How does a small helical protein grip a surface made largely of loops, where greasy side chains and exposed backbone lie between charged groups? That is the problem posed by this site on large ribosomal subunit protein uL23 from Candidatus Gottesmanbacteria.

The target sequence: MNFDQILLKPLITERSLREASLNNYTFLVDKHVDKKDIVEAVKRQFKVYVTGVRTVMMRGKKRMVGKKRTAVKARDYKKAIVSVKAGEKIDLFTVEGTEAKK

The starting minibinder, 94 residues long: SYEEELERLYEEMKRLQREVVRRLRKKGKKRFAKLFYKLSSIAIDNFEDTGDTEMAAESWEYIYKQMEKLGADKYIPKKLLREIEELIEDLRNQ

Modelled complex:
Amino acid sequence: MNFDQILLKPLITERSLREASLNNYTFLVDKHVDKKDIVEAVKRQFKVYVTGVRTVMMRGKKRMVGKKRTAVKARDYKKAIVSVKAGEKIDLFTVEGTEAKK
Amino acid sequence: SYEEELERLYEEMKRLQREVVRRLRKKGKKRFAKLFYKLSSIAIDNFEDTGDTEMAAESWEYIYKQMEKLGADKYIPKKLLREIEELIEDLRNQ
Repeated sequence: MNFDQILLKPLITERSLREASLNNYTFLVDKHVDKKDIVEAVKRQFKVYVTGVRTVMMRGKKRMVGKKRTAVKARDYKKAIVSVKAGEKIDLFTVEGTEAKK
Repeated sequence: SYEEELERLYEEMKRLQREVVRRLRKKGKKRFAKLFYKLSSIAIDNFEDTGDTEMAAESWEYIYKQMEKLGADKYIPKKLLREIEELIEDLRNQ
């Protein structure tokens, strides 16, 4: 698996950013991505040492494809909470748009 | 219907993104415009993928508060700020 192509979608909320200040970063990932894949993807994309990963399976609300062309798609996904080494940081936003190229 | 409301909310997010970015750029606030665009794009993309209205509300609430913290709200019309607040409430009332 090419870990540079695993899509790590940051969750940006007041709570997730508060957790980020404690070195715990929250991402949304495809439900089929496992913890080992998440560790390698985060390490390669952000160049940080991962000390732990927790995942929660999340159910999508509704499937809207085929009824509304711009409608929200409802599919299952994982929420990954990634802990990193003290003193290291993940920049969830960059002006250069590195995450926008995904 | 619920599906019609989700589509309306999605389109409202896109409209608000466009209008706020336009106004920040008009005021010469390109860095605020880039930040707003990036954060709202994440919220919109996550909503498109998940259909999770509470998650979207939480993201838009963070965006709103971040603009206030950075003083960017001074360059955004009060009407647009109120419309963002209404979006957050509509998302939470689903």

Every structure and binding effect described here is computed rather than measured.

At the start, binder helices 2 and 3 lie against the target stretch from Lys9 to Glu14 and reach target Leu28 and Tyr77, while helix 1 touches target Met64. Each round mutates the parent sequence, the best design so far, and is judged against it. Residues belong to the binder unless marked as the target's.

## Round 1: Tyr10

What happens when helix 1 loses a hydroxyl through the mutation Tyr10 to Phe?

Prediction: The mutation is predicted to be harmless, and the parent sequence stays. Neither ring holds a steady contact with the target. The binder shifts, bringing Glu3 against target Lys62 and Ala71 and Glu7 against target Met64, without a net benefit.

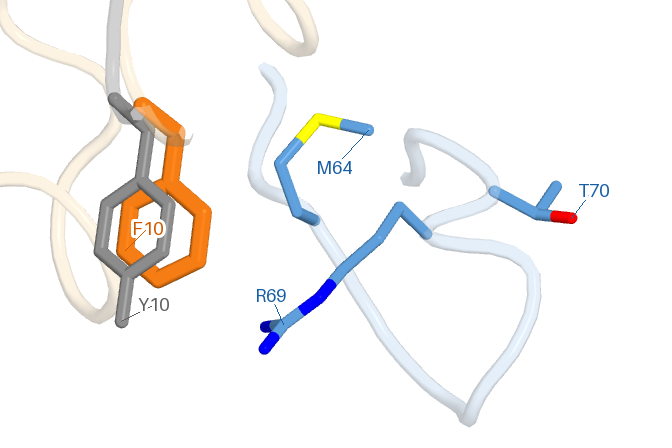
Tyr10 to Phe near target Met64, Arg69 and Thr70, with the old side chain gray, the new one orange and target residues blue. In every panel, a dashed line is a polar contact in that particular model; the description keeps to bonds found in a majority of the models.

## Round 2: Asn46

Asn46 to Leu replaces an amide on helix 2 with a hydrocarbon of similar size. How does that fare?

Prediction: This is predicted to be harmful. Asn46 hydrogen-bonds to the backbone of target Pro10 and rests on target Leu28. Leucine touches target Lys9, Leu11 and Leu28 but cannot make that bond, and in the shifted pose Ile42 leaves target Pro10. The added packing apparently does not repay these losses.

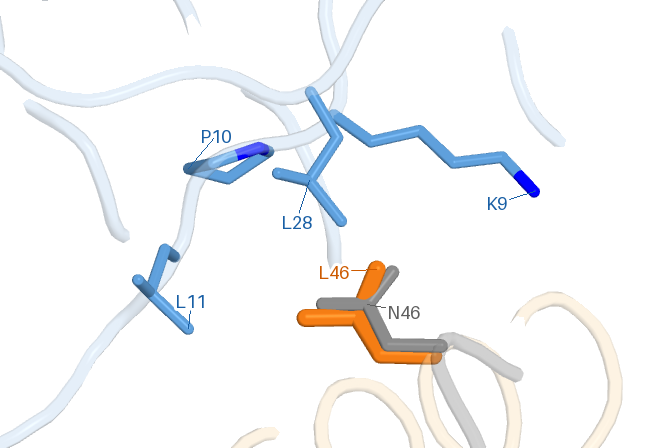
Asn46 to Leu beside target Lys9, Pro10, Leu11 and Leu28.

## Round 3: Asp45

What does removing a negative charge from helix 2, with Asp45 to Ile, do?

Prediction: It is predicted to be harmless, though no improvement. Asp45 forms a salt bridge with target Lys9, whereas isoleucine finds no lasting partner. The bridge may be dispensable because Asp49 also pairs with that lysine.

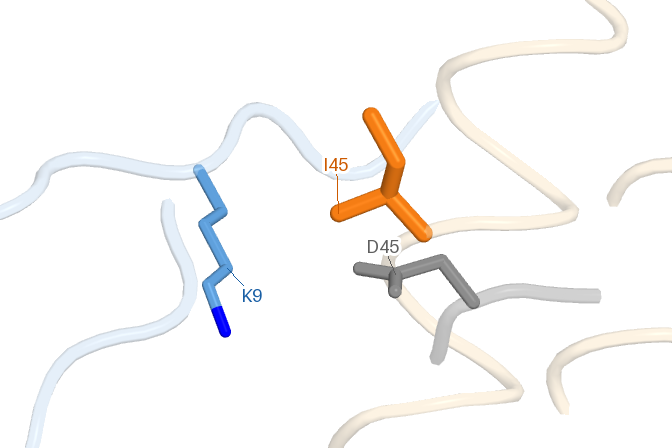
Asp45 to Ile beside target Lys9.

## Round 4: Asp45 again

And what of Asp45 to Glu, which keeps the charge on a longer arm?

Prediction: This too is predicted to be harmless, and the parent sequence is unchanged. The salt bridge gives way to a glancing contact with target Lys9, again suggesting that this pairing contributes little.

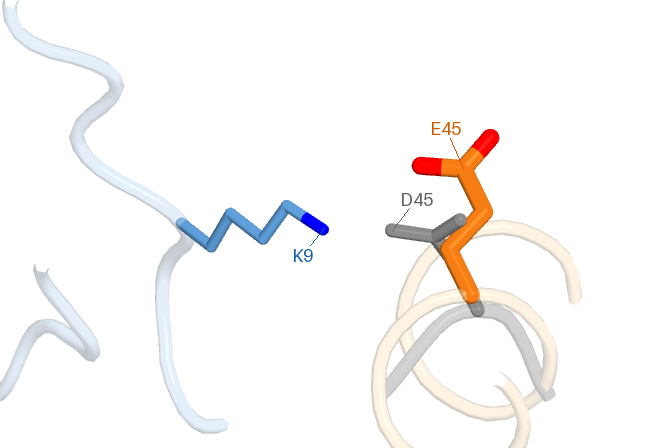
Asp45 to Glu beside target Lys9.

## Round 5: Thr50

How does the end of helix 2 respond to Thr50 to Asp?

Prediction: The mutation is predicted to be very harmful. Thr50 lies against target Tyr77, and its backbone hydrogen-bonds to that of target Lys61. With aspartate, the binder cannot be placed reliably. One plausible reason is the cost of stripping water from a carboxylate beside an aromatic ring.

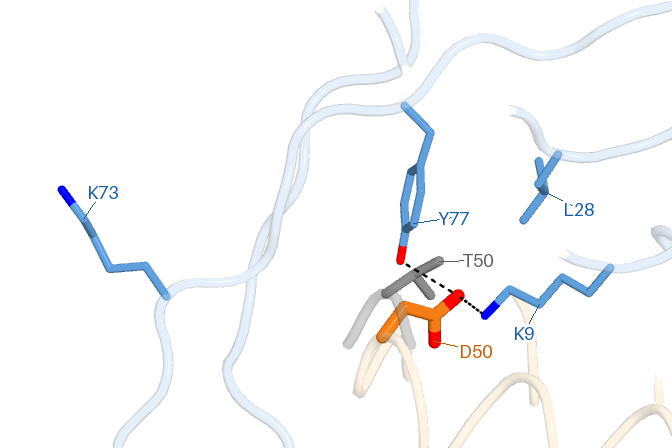
Thr50 to Asp among target Lys9, Leu28, Lys73 and Tyr77.

## Round 6: Glu58

On helix 3, Glu58 to Leu trades an acid for a hydrophobic side chain. What follows?

Prediction: The trade is predicted to be helpful, and this variant becomes the parent sequence. Both residues pack against target Thr13, although the pose shifts. Leucine may suit the threonine's methyl group better, and it removes a negative charge from the neighborhood of target Glu14.

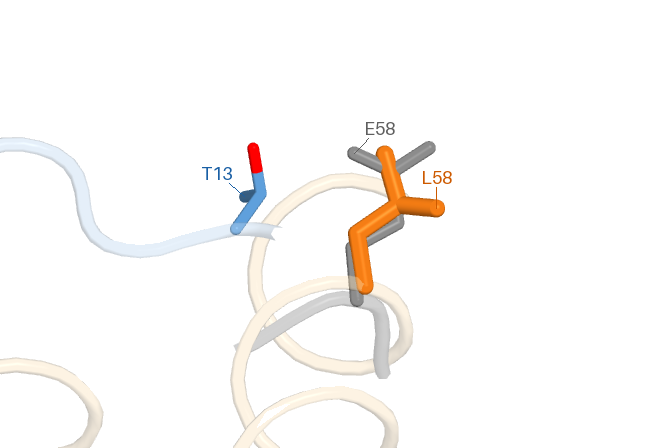
Glu58 to Leu beside target Thr13.

## Round 7: Ile42, Asp45 and Lys65

What is the joint effect of Ile42 to Tyr and Asp45 to Glu on helix 2, with Lys65 to Ala on helix 3?

Prediction: Together they are predicted to be harmful. Tyrosine covers target Pro10 and Ile12, as isoleucine does, but the binder moves and two salt bridges vanish: Asp45 with target Lys9, and Lys65 with target Glu14. Since Asp45 to Glu is tolerated in round 4, suspicion falls on the other two mutations, which this round cannot separate.

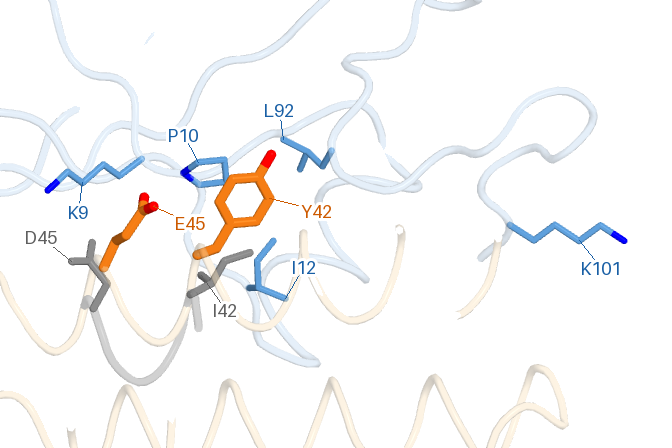
Ile42 to Tyr and Asp45 to Glu near target Lys9, Pro10 and Ile12.

## Round 8: Tyr2, Leu39 and Ser59

Take one mutation per helix: Tyr2 to Arg, Leu39 to Val and Ser59 to Met. What should we expect?

Prediction: The set is predicted to be severely harmful, leaving no trustworthy binding pose. In the parent sequence, Tyr2 grazes target Lys62, Leu39 leans on target Phe93, and Ser59 hydrogen-bonds to the backbone of target Ile12. Methionine lacks serine's hydroxyl and needs more room, a possible cause that is not isolated here.

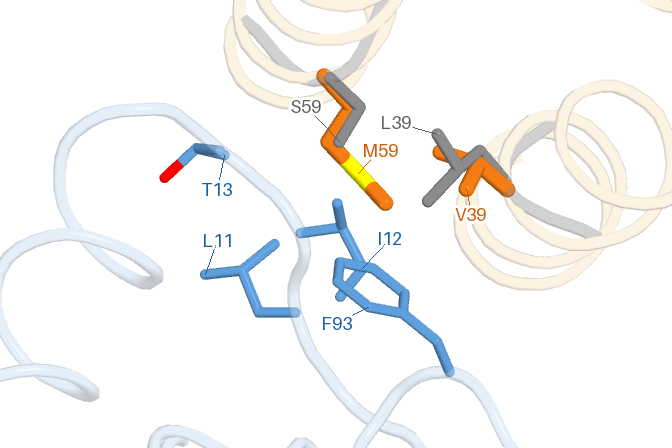
Ser59 to Met and Leu39 to Val, overlaid on the parent's pose, with target Leu11, Ile12, Thr13 and Phe93.

## Round 9: Thr50 again

Thr50 to Ile preserves the branched shape but drops the hydroxyl. Does that matter?

Prediction: It is predicted to be harmful. Isoleucine still meets target Tyr77, but the pose changes and its backbone bond goes to target Arg75 instead of Lys61. Asp49 gains packing with target Lys9 and a salt bridge to target Arg75. These contacts do not readily explain the decline, though with round 5 the result suggests a preference for a small, polar, uncharged side chain.

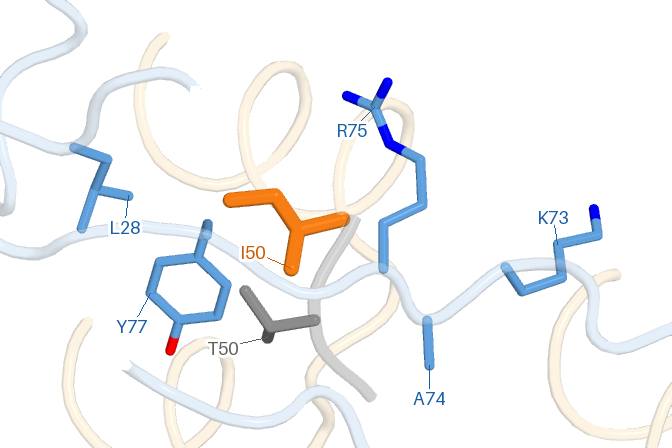
Thr50 to Ile among target Leu28, Lys73, Ala74, Arg75 and Tyr77.

## Round 10: Lys29

What comes of trimming the loop before helix 2 with Lys29 to Ala?

Prediction: The smaller side chain is predicted to be harmless, and is not carried forward. Neither residue steadily engages the target, so there seems little to gain or lose.

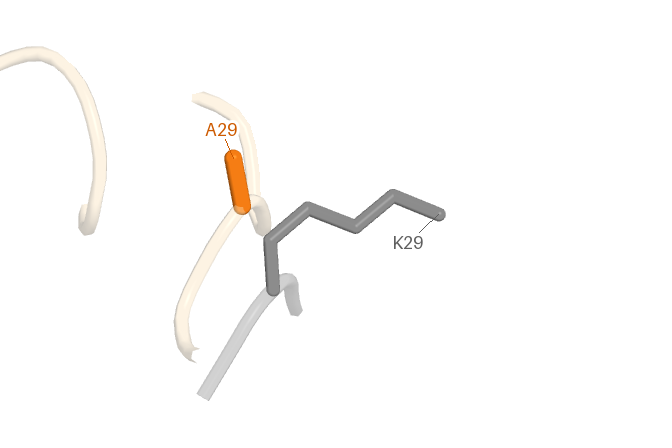
Lys29 to Ala, with no target residue near enough to draw.

## Round 11: Lys65

How does helix 3 fare with Lys65 to Leu as the only mutation?

Prediction: Leucine is predicted to be harmful here. The salt bridge to target Glu14 becomes simple packing, and the binder shifts. A hydrocarbon cannot balance a carboxylate, so the charge pairing probably matters, a reading that also fits the alanine in round 7.

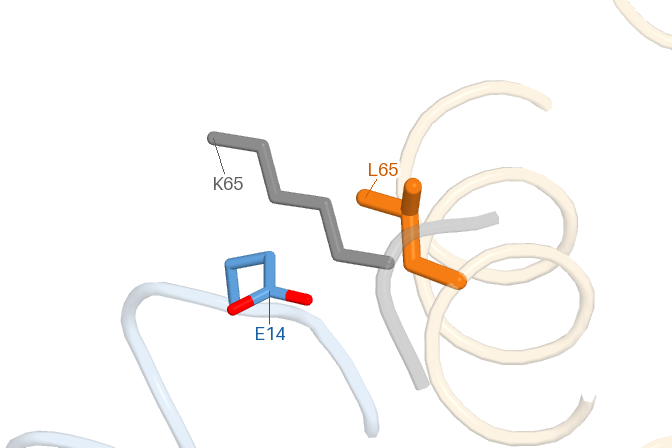
Lys65 to Leu beside target Glu14.

## Round 12: Asp45, Asp49 and Ser59

Asp45 to Arg, Asp49 to Lys and Ser59 to Lys all add positive charge to helices 2 and 3. With what result?

Prediction: The combination is predicted to be very harmful, and no dependable complex emerges. In the parent sequence both aspartates pair with target Lys9, while Ser59 bonds to the backbone of target Ile12. Repulsion from that lysine and crowding at position 59 are both plausible, but their shares are unknown.

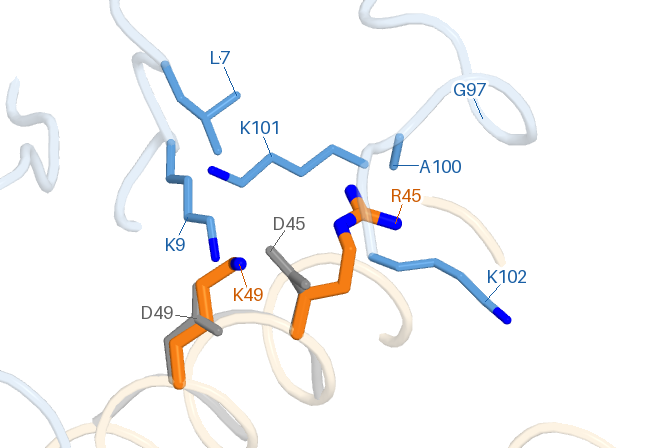
Asp49 to Lys and Asp45 to Arg, overlaid on the parent's pose, near target Leu7, Lys9, Lys101 and Lys102.

## Round 13: Leu6, Thr50 and Gly51

What if three residues grow at once, through Leu6 to Trp, Thr50 to Gln and Gly51 to Tyr?

Prediction: This is predicted to be strongly harmful, with the binder's placement left uncertain. Beforehand, Leu6 on helix 1 touches target Lys62, Thr50 engages target Lys61 and Tyr77, and Gly51 in the following loop brushes target Lys61. The added bulk may not fit, or the turn may need glycine's flexibility. No single mutation can be blamed.

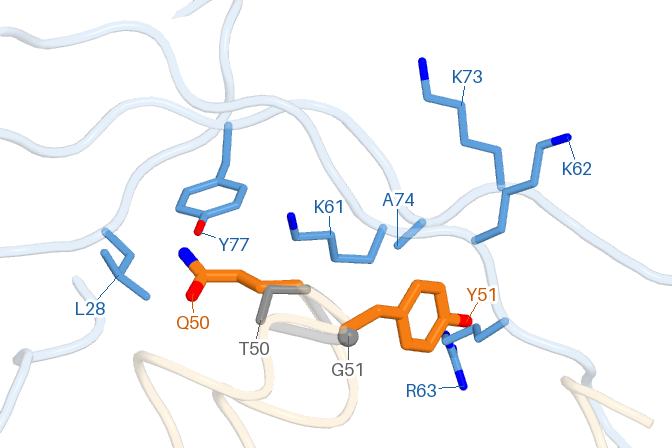
Thr50 to Gln and Gly51 to Tyr, overlaid on the parent's pose, near target Leu28, Lys61, Lys62 and Tyr77.

## Round 14: Leu58

Does an aromatic ring on helix 3, from Leu58 to Tyr, change matters?

Prediction: It is predicted to be harmless, and the parent sequence keeps leucine. Tyrosine extends the packing from target Thr13 to target Glu14 and Leu17. As the pose shifts, new contacts appear, including a Glu3 salt bridge with target Arg63, while Asp45, Asn46 and Thr50 lose their respective links to target Lys9, Leu28 and Lys61. Gains and losses seem to cancel.

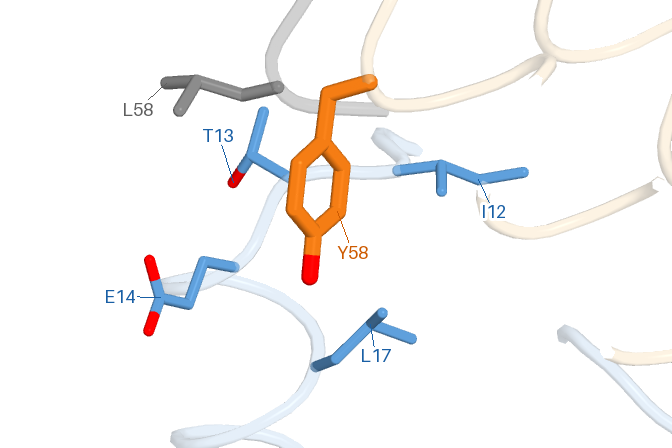
Leu58 to Tyr beside target Ile12, Thr13, Glu14 and Leu17.

## Round 15: Met55

What does the same ring do one turn earlier, as Met55 to Tyr?

Prediction: Here it is predicted to be very harmful. Met55 nestles among target Leu11, Leu28 and Tyr77, whereas the tyrosine variant has no reliable docked arrangement. A flexible, nonpolar chain can presumably adapt to this patch in a way that a rigid ring cannot.

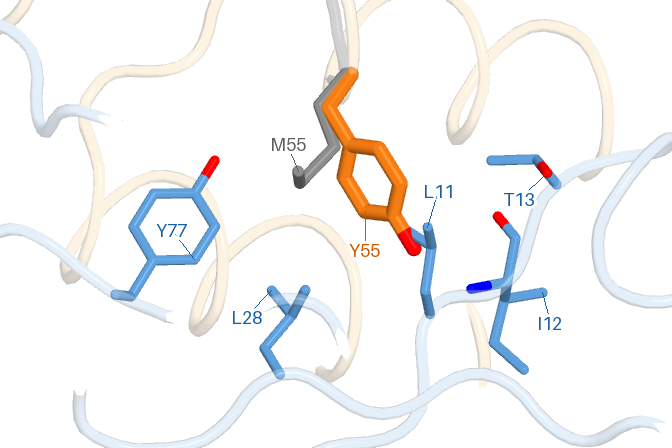
Met55 to Tyr, overlaid on the parent's pose, with target Leu11, Ile12, Thr13, Leu28 and Tyr77.

## Round 16: Arg31, Glu48 and Leu70

Consider Arg31 to Asn and Glu48 to Gly on helix 2, plus Leu70 to Lys on helix 3. Where does that leave the design?

Prediction: The trio is predicted to be helpful, and all three enter the parent sequence. Glu48 only skims target Arg63, but Gly48 makes a backbone-to-backbone hydrogen bond with target Lys73. The binder resettles, with Leu6 against target Val72 and Glu7 against target Thr70 and Ala71, while Thr50 gives up its bond to target Lys61.

Glycine may let this target loop approach more closely. Positions 31 and 70 have no steady target contact before or after, but they could act indirectly, so the credit stays with the group.

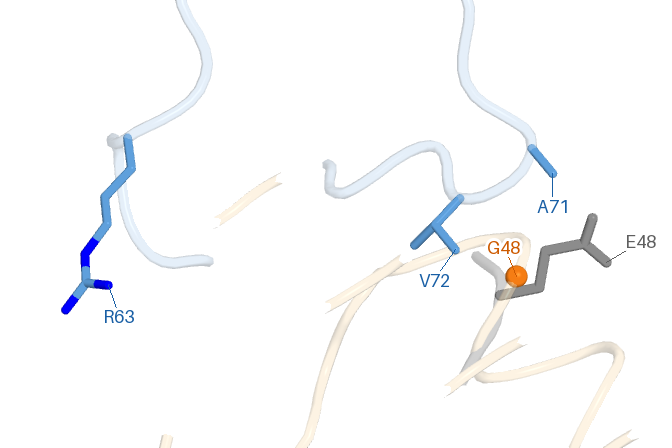
Glu48 to Gly near target Arg63, Ala71 and Val72.

## Round 17: Leu39, Gly48 and Ser59

How do helices 2 and 3 take Leu39 to Val, Gly48 to Phe and Ser59 to His?

Prediction: These mutations are predicted to be severely harmful, and no convincing pose remains. The replaced residues contact target Phe93 and the backbones of target Lys73 and Ile12, respectively. Large rings may obstruct both backbone approaches. Enlarging Ser59 also accompanies steep declines in rounds 8 and 12, though always alongside other mutations.

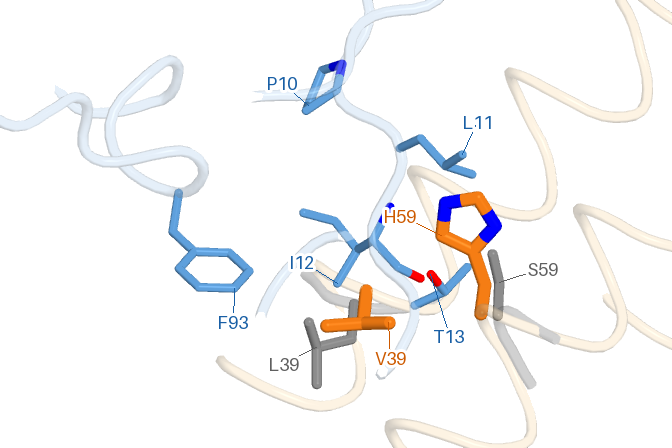
Ser59 to His and Leu39 to Val, overlaid on the parent's pose, with target Pro10, Leu11, Ile12, Thr13 and Phe93.

## Round 18: Lys30

What is the effect of Lys30 to Thr, at the start of helix 2?

Prediction: It is predicted to be very harmful. Neither residue has a steady target contact, yet Glu7 loses its packing on target Ala71 and its hydrogen bonds to the backbone of target Ala71 and Val72. Local contacts do not explain this. Threonine, less at home in helices than lysine, might alter how the helices sit together.

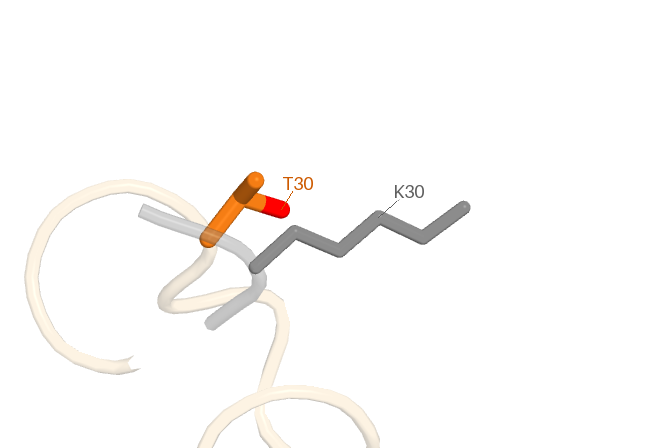
Lys30 to Thr, with no target residue near enough to draw.

## Round 19: Met55, Tyr62 and Glu68

What happens when helix 3 receives Met55 to Gln, Tyr62 to Leu and Glu68 to Lys?

Prediction: The set is predicted to be harmful. Met55 packs against target Leu11 and Leu28, while glutamine makes only faint contacts, including target Leu11, Thr13 and Tyr77. Leu62 retains tyrosine's partners, target Ile12, Thr13, Glu14 and Leu17, and position 68 has no steady partner either way. Lys29 and Asn31 gain contacts near the target's C-terminus, but Glu3 loses target Met64 and Glu7 loses target Ala71. Poorer hydrophobic packing at position 55 is a reasonable, unproven explanation.

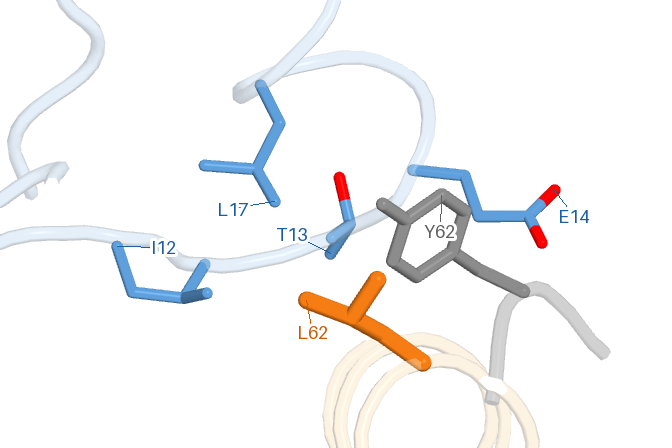
Tyr62 to Leu beside target Ile12, Thr13, Glu14 and Leu17.

## The resulting design

The best design comes from round 16 and carries Arg31 to Asn, Glu48 to Gly, Glu58 to Leu and Leu70 to Lys. It is predicted to be far better than the start, with a confidently modelled interface.

Its sequence: SYEEELERLYEEMKRLQREVVRRLRKKGKKNFAKLFYKLSSIAIDNFGDTGDTEMAALSWEYIYKQMEKKGADKYIPKKLLREIEELIEDLRNQ

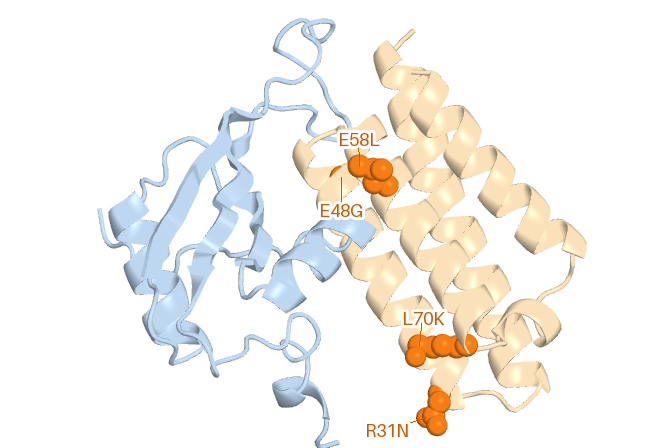
The whole final complex, with the target pale blue, the binder pale orange and side chains that differ from the start as orange spheres.

## What does this target want?

On helix 3, the predictions favor flexible, nonpolar Met55 against target Leu11 and Leu28, an uncharged leucine or tyrosine at position 58 over target Thr13, and positive Lys65 opposite target Glu14. Leu39, Ile42 and Tyr62 extend the modelled packing over target Phe93, Pro10, Ile12 and Leu17, though none is tested alone.

They also favor small residues that meet the target's backbone: Asn46 at target Pro10, and Thr50, which lies against target Tyr77 and bonds to target Arg75 in the final design. Ser59 at target Ile12 and Gly48 at target Lys73 fit the same pattern, on evidence from combined mutations only. Glu7 adds bonds to the backbone of target Ala71 and Val72.

The predictions argue against leucine at position 46 or 65, aspartate or isoleucine at 50, tyrosine at 55 and, less certainly, bulk at 48 or 59 or positive charges facing target Lys9. Finally, a visible contact is an imperfect guide to predicted importance: Asp45 can surrender its salt bridge, while Lys30, with no steady target contact, does not tolerate a change to threonine.